# Shaping an Antibody Fv Interface on a Small Helical Target

The target is the PucR C-terminal helix-turn-helix domain-containing protein from Streptomycetaceae.

Target sequence: MTPVHAEVPPVPAGQPGAEVLLDTLRTWLALHGSWDRTATALAIHRNTVRHRLARVADLLGVDLQDPGVRMELWFALEWLSP

Starting antibody Fv, heavy and light chains: VH: QVQLQESGPGLVKPSETLSLTCTVSGGSISSGGYYWGWIRQPPGKGLEWIGSIYNSERTSYNPSLKSRVTISVDTSKNQFSLKMNSMTAADTAVYYCARIHVQRLGEASFHTLGAFDYWGQGTLVTVSS VL: QSALTQPPSVSGAPGQRVAISCTGSSANNLGRYSVHWYQQLPRTAPKLLIYGNSKRPSGVPDRFSGSQSGTSASLVITGLQPEDEADYFCQSPGGFSTPPVFGTGTKVTVL

Co-folded model of the target and the binder:
Amino acid sequence: MTPVHAEVPPVPAGQPGAEVLLDTLRTWLALHGSWDRTATALAIHRNTVRHRLARVADLLGVDLQDPGVRMELWFALEWLSP
Amino acid sequence: QVQLQESGPGLVKPSETLSLTCTVSGGSISSGGYYWGWIRQPPGKGLEWIGSIYNSERTSYNPSLKSRVTISVDTSKNQFSLKMNSMTAADTAVYYCARIHVQRLGEASFHTLGAFDYWGQGTLVTVSS
Amino acid sequence: QSALTQPPSVSGAPGQRVAISCTGSSANNLGRYSVHWYQQLPRTAPKLLIYGNSKRPSGVPDRFSGSQSGTSASLVITGLQPEDEADYFCQSPGGFSTPPVFGTGTKVTVL
């Protein structure tokens, strides 16, 4: 067995598509976690919203259905935005 | 490949200050994108996060230790350091430095502590008179 | 803020399956954030074993698997090997206002 040196894969600076994911997340949070209203607001299919938010959850390591997580993310996005 | 190595005294007298340094090779502290942290483990016991530093200036500390802990970076030597004041016998432990993955989305997103993916080998610090 | 609860020990014969639980509360971020697992071989530093609840870093055998549901997480080792005898720790990552918290640790003994 090769020596195991466990490493989390590197995340590139400026992730491709991050801006789209952030916009989707911000819109979804503003619309109280509604997939349908978010899809309408962004003019995309609800499945696209679902897939983007699943990606967000994976990248951030969070459960987006937790109300505390949603509050922390909303505050963080407003606080860190210029 | 990133490697971390702790250095410092193995013996500290009660009430004195512990000073440890972690030297990083195979990667750069100044390039950003990771937290750099200290963890301790009393002999035969569990792991306790002490604190970490992000981008050479943003520190976060375990609230139970915050009053006596300072973490700093020397980018010219690619090192980060731990100072812990007022040592007691309860502080006897193996001290590890580690690289900590950042959980983030883009540059304007959440920056939180994730997994600890590279660890130093550890250095035993004994507090005794 | 208490550590995440793990059984102190589990054991199994070579080739068997063992499972390690990691239980927390809402105060420990378990259930809000992904859980990570570490293996600590005797007299060595901890090593990342599972991250993001269930992801294996490069070089970790697929006989190690993780899962999370509610405020509980589980590490499963199948095909137990003598070299798996170690301490295993779960970890809940920190949020904006909460520190990272490690589990109490589980010693795996290979019979």
């Amino acid at each position: 067995m090769t020596p195991v040196h466990a490493e989390v894969p590197p995340v590139p600076a400026g992730q491709p598509g991050a801006e789209v994911l952030l916009d989707t997340l911000r819109t979804w949070l503003a619309l109280h976690g509604s997939w349908d209203r978010t899809a309408t607001a962004l003019a995309i299919h609800r499945n696209t919203v679902r897939h983007r938010l699943a990606r967000v959850a994976d990248l951030l390591g969070v459960d987006l259905q937790d109300p505390g997580v949603r509050m922390e993310l909303w505050f963080a996005l407003e606080w860190l935005s210029p | 490949q990133v490697q971390l190595q702790e250095s410092g005294p193995g013996l500290v007298k009660p009430s004195e200050t512990l000073s440890l340094t972690c030297t990083v090779s195979g990667g750069s502290i100044s390039s950003g994108g990771y937290y750099w942290g200290w963890i301790r483990q009393p002999p035969g016991k569990g792991l306790e996060w002490i604190g970490s530093i992000y981008n050479s200036e943003r520190t976060s500390y375990n609230p139970s230790l915050k009053s006596r802990v300072t973490i700093s970076v020397d980018t010219s030597k690619n090192q980060f350091s731990l100072k812990m004041n007022s040592m007691t016998a309860a502080d006897t432990a193996v001290y590890y430095c580690a690289r900590i993955h950042v959980q983030r989305l883009g540059e304007a997103s959440f920056h939180t502590l994730g997994a600890f993916d590279y660890w130093g080998q550890g250095t035993l610090v004994t507090v005794s008179s | 803020q208490s550590a995440l609860t793990q059984p102190p020990s589990v054991s199994g014969a070579p080739g068997q399956r063992v499972a390690i639980s990691c239980t927390g509360s809402s105060a420990n971020n378990l259930g809000r954030y992904s859980v990570h697992w570490y293996q600590q071989l005797p007299r060595t530093a901890p090593k990342l074993l599972i991250y993001g609840n269930s992801k294996r870093p490069s070089g970790v055998p697929d006989r190690f698997s993780g899962s999370q549901s509610g405020t509980s997480a589980s590490l499963v080792i199948t095909g137990l090997q003598p070299e798996d005898e170690a301490d295993y720790f779960c970890q809940s990552p920190g949020g904006f206002s909460t520190p990272p918290v490690f589990g109490t640790g589980t010693k795996v003994t290979v019979l």

In this document, structures and binding effects alike are computational inferences, not observations. Residues are numbered sequentially along each chain.

## CDR-H2 and the end of CDR-H3

The starting antibody is the first parent, the design on which new swaps are made. The first design combines heavy-chain Arg58Asn, which trades a charged CDR-H2 side chain for a smaller polar one, with heavy-chain Tyr118Ile, which removes an aromatic ring late in CDR-H3. It ranks about level with the parent, which stays in place. Neither version settles into a dependable modelled arrangement, so no contacts can explain the result.

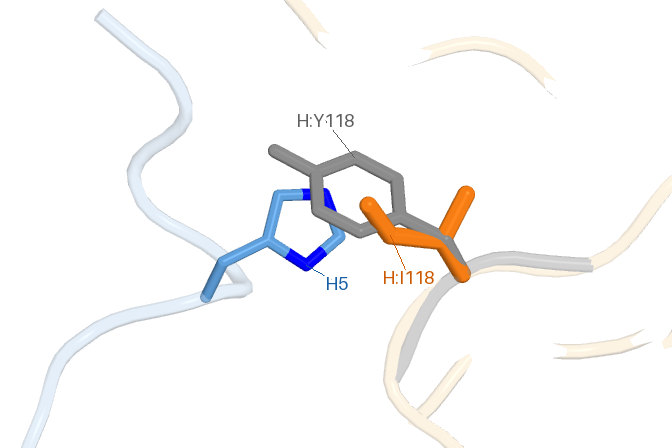
Heavy-chain Tyr118Ile near target His5, with the old binder laid onto the new pose; the old side chain is gray, the new one orange and the target residue blue. Each close-up shows one of several predicted models, with close polar atoms joined by dashes; the text follows the consensus of the predictions, so the two can differ.

## CDR-H3 and the light-chain residues beside it

Heavy-chain Leu105Asn puts a polar side chain in place of a greasy one in CDR-H3, and light-chain Tyr51Ala cuts a framework ring down to a methyl group. Together they rank worse, and the parent is kept. The binding arrangement is still unresolved, which leaves the cause open.

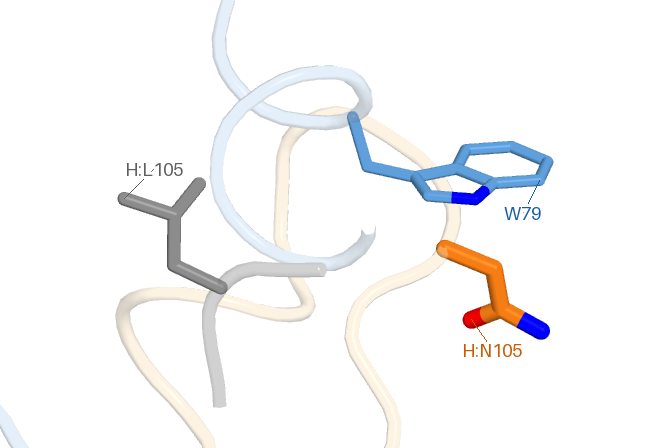
Heavy-chain Leu105Asn near target Trp79, with the old binder laid onto the new pose.

The next design pairs heavy-chain Ala115Pro, a stiffer residue in CDR-H3, with light-chain Tyr33Gly, which strips CDR-L1 of an aromatic side chain. This pair underperforms the unchanged parent in silico. Again there is no reliable interface from which to judge either swap.

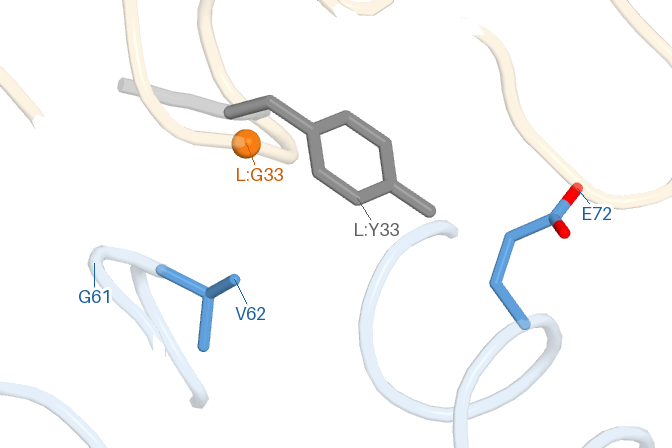
Light-chain Tyr33Gly near target Gly61, Val62 and Glu72.

Heavy-chain Leu105Tyr and light-chain Tyr51Phe return to two earlier positions, now with aromatic side chains at both. Predicted affinity is lower, so the parent stands. Position 105 has now been tried as polar Asn and as bulky Tyr, each time alongside a change at light-chain 51, so neither position can be judged alone.

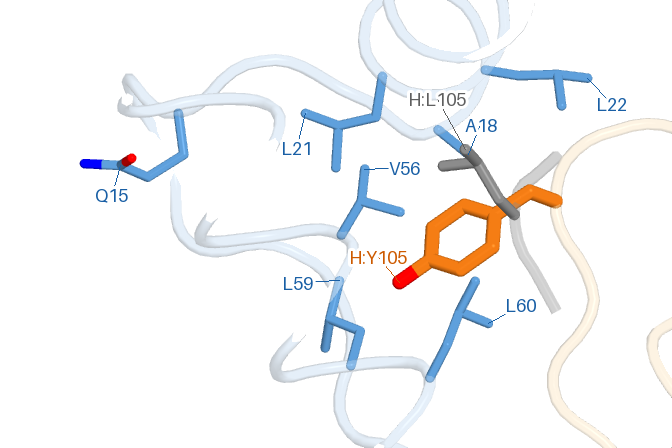
Heavy-chain Leu105Tyr near target Gln15, Ala18, Leu21, Leu22, Val56, Leu59 and Leu60.

Three CDR-H3 swaps come next: heavy-chain Ala108Ile, Ser109Pro and Ala115Val. The design outperforms the parent in silico by a wide margin and becomes the new parent. A confident interface now appears. Ile108 rests against target Leu22, Leu80 and Ser81, Pro109 meets Leu80, and Val115 makes only slight contact with Val11. The added nonpolar surface probably suits this greasy patch, though the three swaps cannot be credited separately.

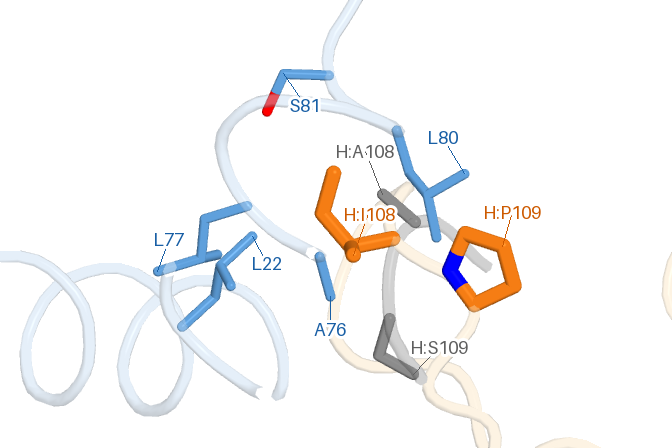
Heavy-chain Ala108Ile/Ser109Pro near target Leu22, Ala76, Leu77, Leu80 and Ser81.

Heavy-chain Glu107Ser, a single swap, replaces an acidic side chain with a small neutral one. It is predicted to improve binding and is carried forward as the parent. Both Glu107 and Ser107 touch target Pro82, so the local contact does not account for the gain. The whole pose moves, however. Heavy-chain Arg99 now forms a salt bridge with target Glu7, while His101 and Val115 reach Val8. Contacts from His101 and light-chain Tyr51 to Val11, and from Tyr118 to Pro10, disappear. The new pairing of opposite charges may contribute to the improvement.

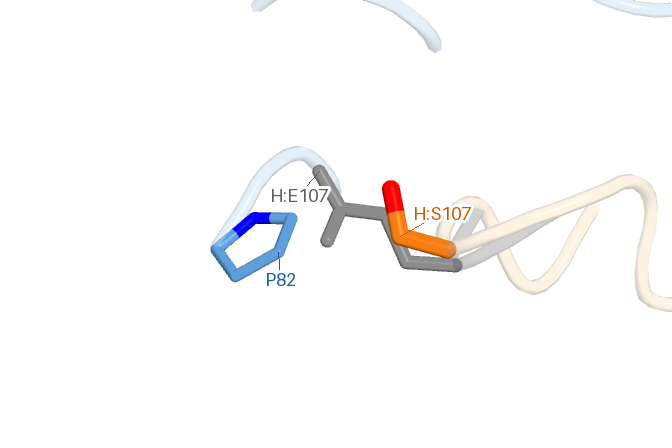
Heavy-chain Glu107Ser near target Pro82.

## CDR-H2 and CDR-L3

Heavy-chain Arg58Leu, also made alone, puts a greasy side chain in CDR-H2. It ranks worse, and the parent is retained. Arg58 had only slight contact with target Trp79 and Leu80, and Leu58 has none that lasts. The larger change is elsewhere: the pose shifts, and the Arg99–Glu7 salt bridge is lost along with the His101 and Val115 contacts to Val8. New contacts to Val11 and Pro10 apparently do not compensate.

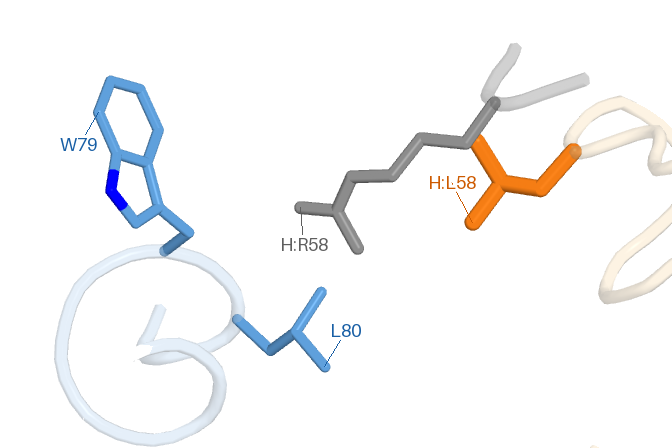
Heavy-chain Arg58Leu near target Trp79 and Leu80.

Heavy-chain Arg58Asn now returns, joined by light-chain Phe96Arg, which exchanges an aromatic CDR-L3 side chain for a positively charged one. The pair is expected to enhance affinity, and this design becomes the parent. Asn58 makes no steady contact, just as Leu58 did not, so losing Arg58's weak touch need not be costly. At light-chain 96, the backbone hydrogen bond to target Glu72 survives, as do contacts with Glu72 and Phe75, while those with Ala76 and Leu80 go. A positive charge beside acidic Glu72 is a plausible advantage, but the two swaps are not separated. Elsewhere, heavy-chain Ile108 trades Leu80 for Ala76 and Leu77, and Thr112 gains Leu60.

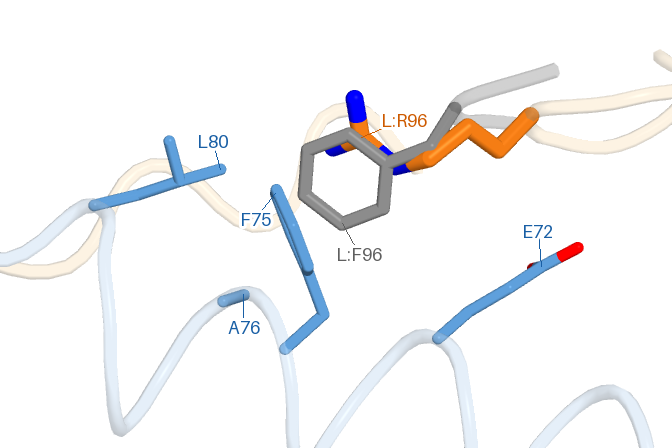
Light-chain Phe96Arg near target Glu72, Phe75, Ala76 and Leu80.

## Where CDR-H3 meets the light chain

The next design carries heavy-chain Gln103Lys and Leu113Gln in CDR-H3, plus light-chain Tyr51Glu in the framework. It ranks far worse, leaving the parent unchanged. Gln103's side chain had hydrogen-bonded to the backbone of target Leu59; Lys103 keeps only contact with Leu60. Gln113 touches Leu60 more firmly than Leu113 did, yet Glu51 loses Val8 and Pro9, where a charged side chain is probably a poor match. The pose also shifts and gives up the Arg99–Glu7 salt bridge. No single swap can be blamed.

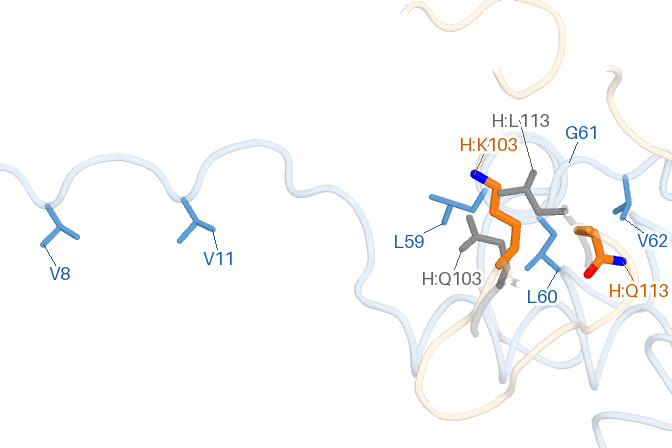
Heavy-chain Gln103Lys/Leu113Gln near target Val8, Val11, Leu59, Leu60, Gly61 and Val62.

Light-chain Ser34Gln lengthens a polar side chain in CDR-L1, and light-chain Gly95Tyr adds a large ring to CDR-L3. Predicted affinity is much lower, and the parent remains. Ser34 bonds to target Gly61 through both its backbone and its side chain; Gln34 keeps only the backbone bond. Tyr95 presses on Glu72 more firmly than Gly95, but heavy-chain Ile108 loses Ala76 and Leu77. The extra bulk may disturb the fit, though the pair leaves its source unresolved.

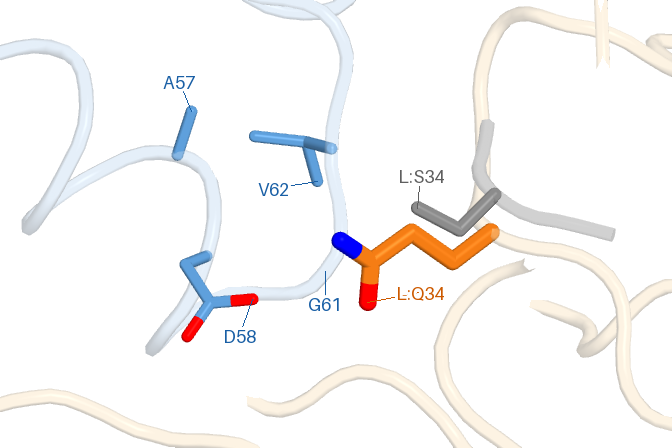
Light-chain Ser34Gln near target Ala57, Asp58, Gly61 and Val62.

Heavy-chain Gly106Leu, light-chain Ser34Ala and light-chain Ser58Asn are then combined. This design is predicted to impair binding severely, so the parent holds. Leu106 gains contact with target Ala18, Glu19 and Leu22, while Ala34 cannot make Ser34's side-chain hydrogen bond to Gly61. Light-chain residue 58 has only a passing contact either way, to Ala6 as Ser and to Val8 as Asn. The pose moves and the Arg99–Glu7 salt bridge breaks, so the added greasy contact evidently does not offset the combined losses.

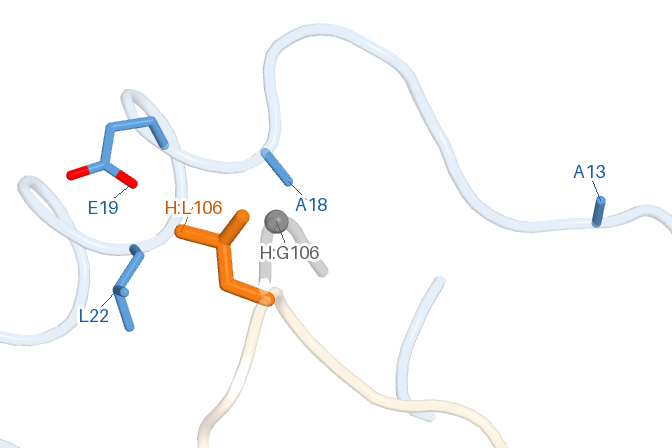
Heavy-chain Gly106Leu near target Ala13, Ala18, Glu19 and Leu22.

## The light-chain face

Light-chain Arg32Leu, Tyr51Leu and Arg96Ser change CDR-L1, the framework and CDR-L3 at once, removing two positive charges. The design ranks far worse, and the parent is kept. In the parent, Arg32 forms a salt bridge with target Asp66, touches Val69 and shares a backbone-to-backbone hydrogen bond with Asp63. Tyr51 covers Val8 and Pro9, and Arg96 meets Glu72 and Phe75. The variant has no trustworthy pose. Leucine cannot replace the Arg32 salt bridge, a likely part of the loss, but the three effects remain mixed.

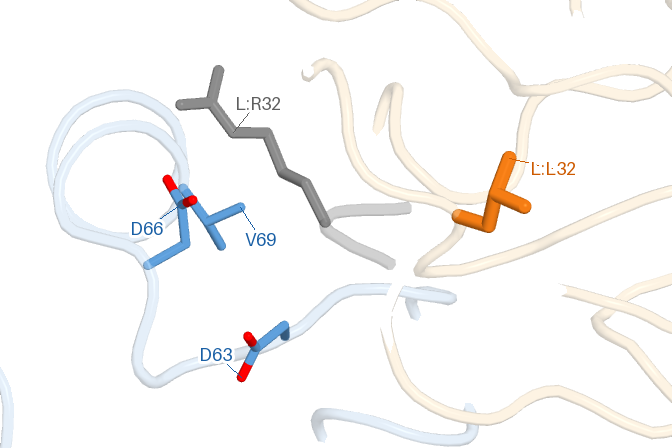
Light-chain Arg32Leu near target Asp63, Asp66 and Val69, with the variant laid onto the earlier design's pose.

Light-chain Ser34Met/Tyr51Phe puts a longer, greasy side chain in CDR-L1 and removes only a hydroxyl from the framework ring. It underperforms the parent by a wide margin in silico, and nothing is carried forward. Phe51 still covers target Val8 and Pro9. Met34 keeps the backbone bond to Gly61 but loses the side-chain one, as Gln34 and Ala34 did. That shared loss may matter, although position 34 was never changed alone.

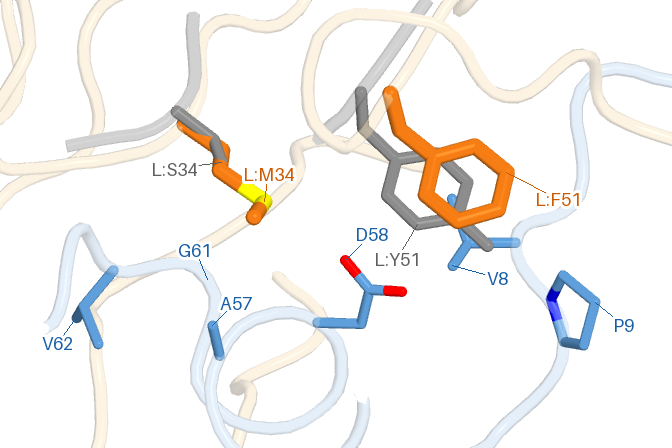
Light-chain Ser34Met/Tyr51Phe near target Val8, Pro9, Ala57, Asp58, Gly61 and Val62.

## The greasy core of CDR-H3

Heavy-chain Phe110Leu is a lone swap of an aromatic side chain for a smaller nonpolar one. It is expected to reduce affinity greatly, and the parent stays. Phe110 reaches target Leu22, Leu25, Leu60, Leu73, Ala76 and Leu77; Leu110 retains only Leu60 and Leu73. The smaller side chain likely fills the pocket less well. Contacts from Ser107 to Pro82, Ile108 to Ala76 and Val115 to Val8 vanish too.

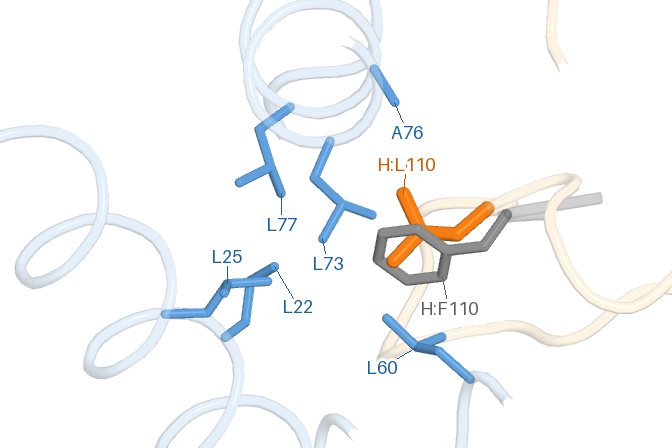
Heavy-chain Phe110Leu near target Leu22, Leu25, Leu60, Leu73, Ala76 and Leu77.

Heavy-chain Ser107Asn and Val115Thr make one CDR-H3 position larger and another more polar. Together they rank worse than the parent, which is unchanged. Asn107 gives up target Pro82 for a slight touch on Ala13. Thr115 still meets Val8, but Thr112 loses its contact with Leu60. These lost contacts may explain the drop, without showing which swap matters more.

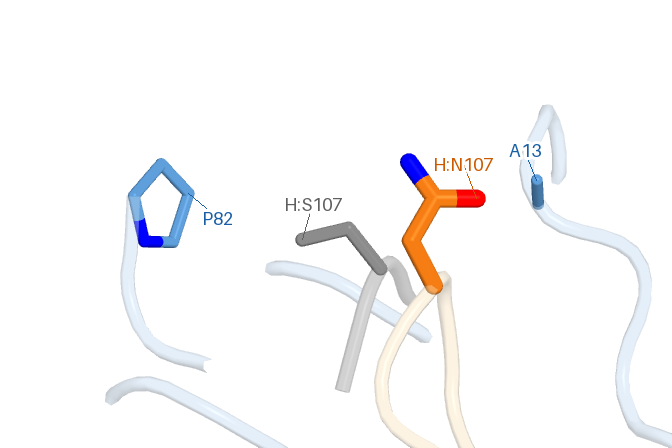
Heavy-chain Ser107Asn near target Ala13 and Pro82.

## CDR-H3 and the light-chain loops together

Heavy-chain Ser107Val and light-chain Gly95Val add nonpolar bulk to both chains. Predicted affinity is far lower, and the parent remains. Val107 leaves target Pro82 for a faint contact with Leu80, and Val95 makes no steady contact. Light-chain Arg96 gains a salt bridge with Glu72 but loses its backbone hydrogen bond there, while Tyr33 loses its own hydrogen bond to Glu72. The new salt bridge apparently cannot make up for the other changes.

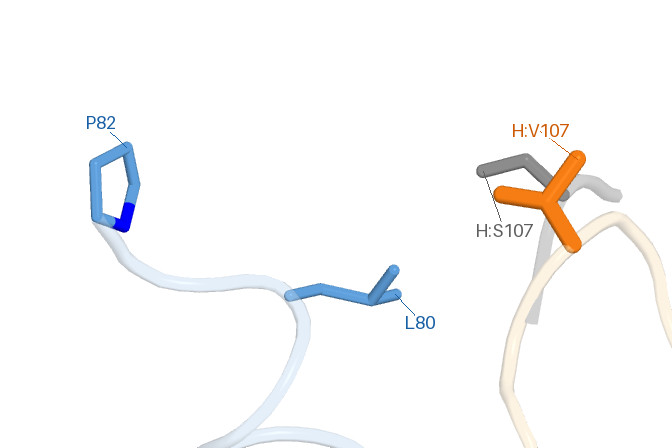
Heavy-chain Ser107Val near target Leu80 and Pro82.

Heavy-chain Tyr118Leu and light-chain Tyr33Leu each replace a tyrosine with a greasy, non-aromatic side chain. The design ranks far worse, so the parent stands. Tyr118 touches target His5 and Glu7 and hydrogen-bonds to Glu7; Tyr33 hydrogen-bonds to Glu72. Leucine's side chain can form neither bond, a probable reason for the loss of a reliable pose. Tyr118Ile had mattered little in the starting antibody, but no dependable interface existed there.

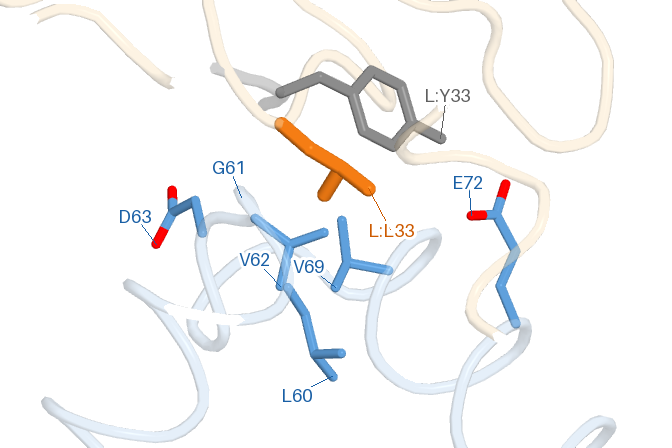
Light-chain Tyr33Leu near target Leu60, Gly61, Val62, Asp63, Val69 and Glu72, with the variant laid onto the earlier design's pose.

Heavy-chain Gly106Val and Leu113Ile reshape CDR-H3, accompanied once more by light-chain Tyr33Leu. Binding is predicted to be strongly impaired, and the parent is not replaced. Gly106 and Leu113 make only slight contacts in the parent, the former with target Ala13, Ala18 and Leu22, the latter with Val8, Leu60 and Gly61. The variant has no dependable pose. Losing Tyr33's hydrogen bond to Glu72 may contribute, as in the previous design, but the heavy-chain swaps could also matter.

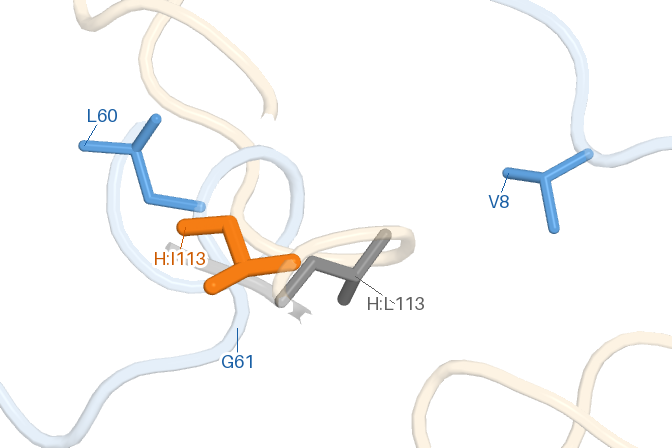
Heavy-chain Leu113Ile near target Val8, Leu60 and Gly61, with the variant laid onto the earlier design's pose.

## The finished interface

The best design overall is the parent that gained Arg58Asn/Phe96Arg. It carries heavy-chain Arg58Asn, Glu107Ser, Ala108Ile, Ser109Pro and Ala115Val, and light-chain Phe96Arg. It ranks far better than the starting antibody, with a confident modelled interface.

Final antibody Fv, heavy and light chains: VH: QVQLQESGPGLVKPSETLSLTCTVSGGSISSGGYYWGWIRQPPGKGLEWIGSIYNSENTSYNPSLKSRVTISVDTSKNQFSLKMNSMTAADTAVYYCARIHVQRLGSIPFHTLGVFDYWGQGTLVTVSS VL: QSALTQPPSVSGAPGQRVAISCTGSSANNLGRYSVHWYQQLPRTAPKLLIYGNSKRPSGVPDRFSGSQSGTSASLVITGLQPEDEADYFCQSPGGRSTPPVFGTGTKVTVL

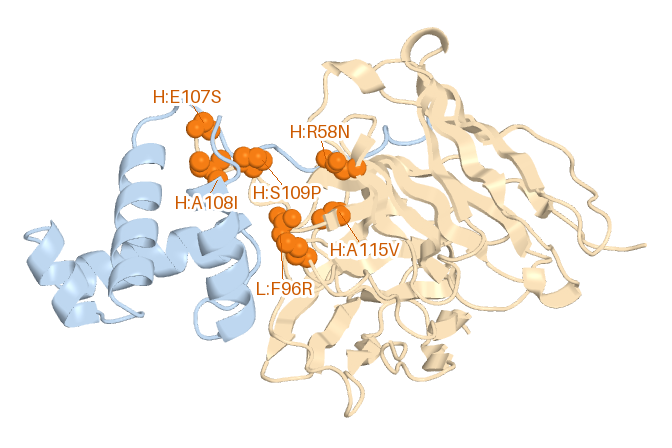
The whole final complex, with the target pale blue, the binder pale orange and the side chains that differ from the start shown as orange spheres.

## What this target wants from a binder

The predictions favor a greasy CDR-H3 center. Heavy-chain Phe110 has the clearest support, since shrinking it alone is costly; it sits among target Leu22, Leu25, Leu60, Leu73, Ala76 and Leu77. Ile108 and Pro109 extend this surface toward Leu77 and Leu80, though they arrived together with Val115. At heavy-chain 107, small, neutral Ser is favored over Glu, while Asn and Val did worse only in combinations.

Around this core, the models favor polar and charged partners: heavy-chain Arg99 and Tyr118 for target Glu7, Gln103 for the backbone of Leu59, and light-chain Arg32 for Asp66, Ser34 for Gly61 and Tyr33 for Glu72. Light-chain Arg96 suits the area near Glu72, but its benefit was never separated from that of heavy-chain Asn58. Light-chain Tyr51 covers Val8 and Pro9, and every design that changed it ranked worse, always with other swaps present.

The predictions advise against trimming Phe110, placing Leu at heavy-chain 58, or restoring an acid at heavy-chain 107. More cautiously, they disfavor replacing the hydrogen-bonding tyrosines with leucine, and adding bulk at heavy-chain Gly106 or light-chain Gly95. Extra contact alone is a poor guide: several swaps gained a local touch in designs that ranked far worse.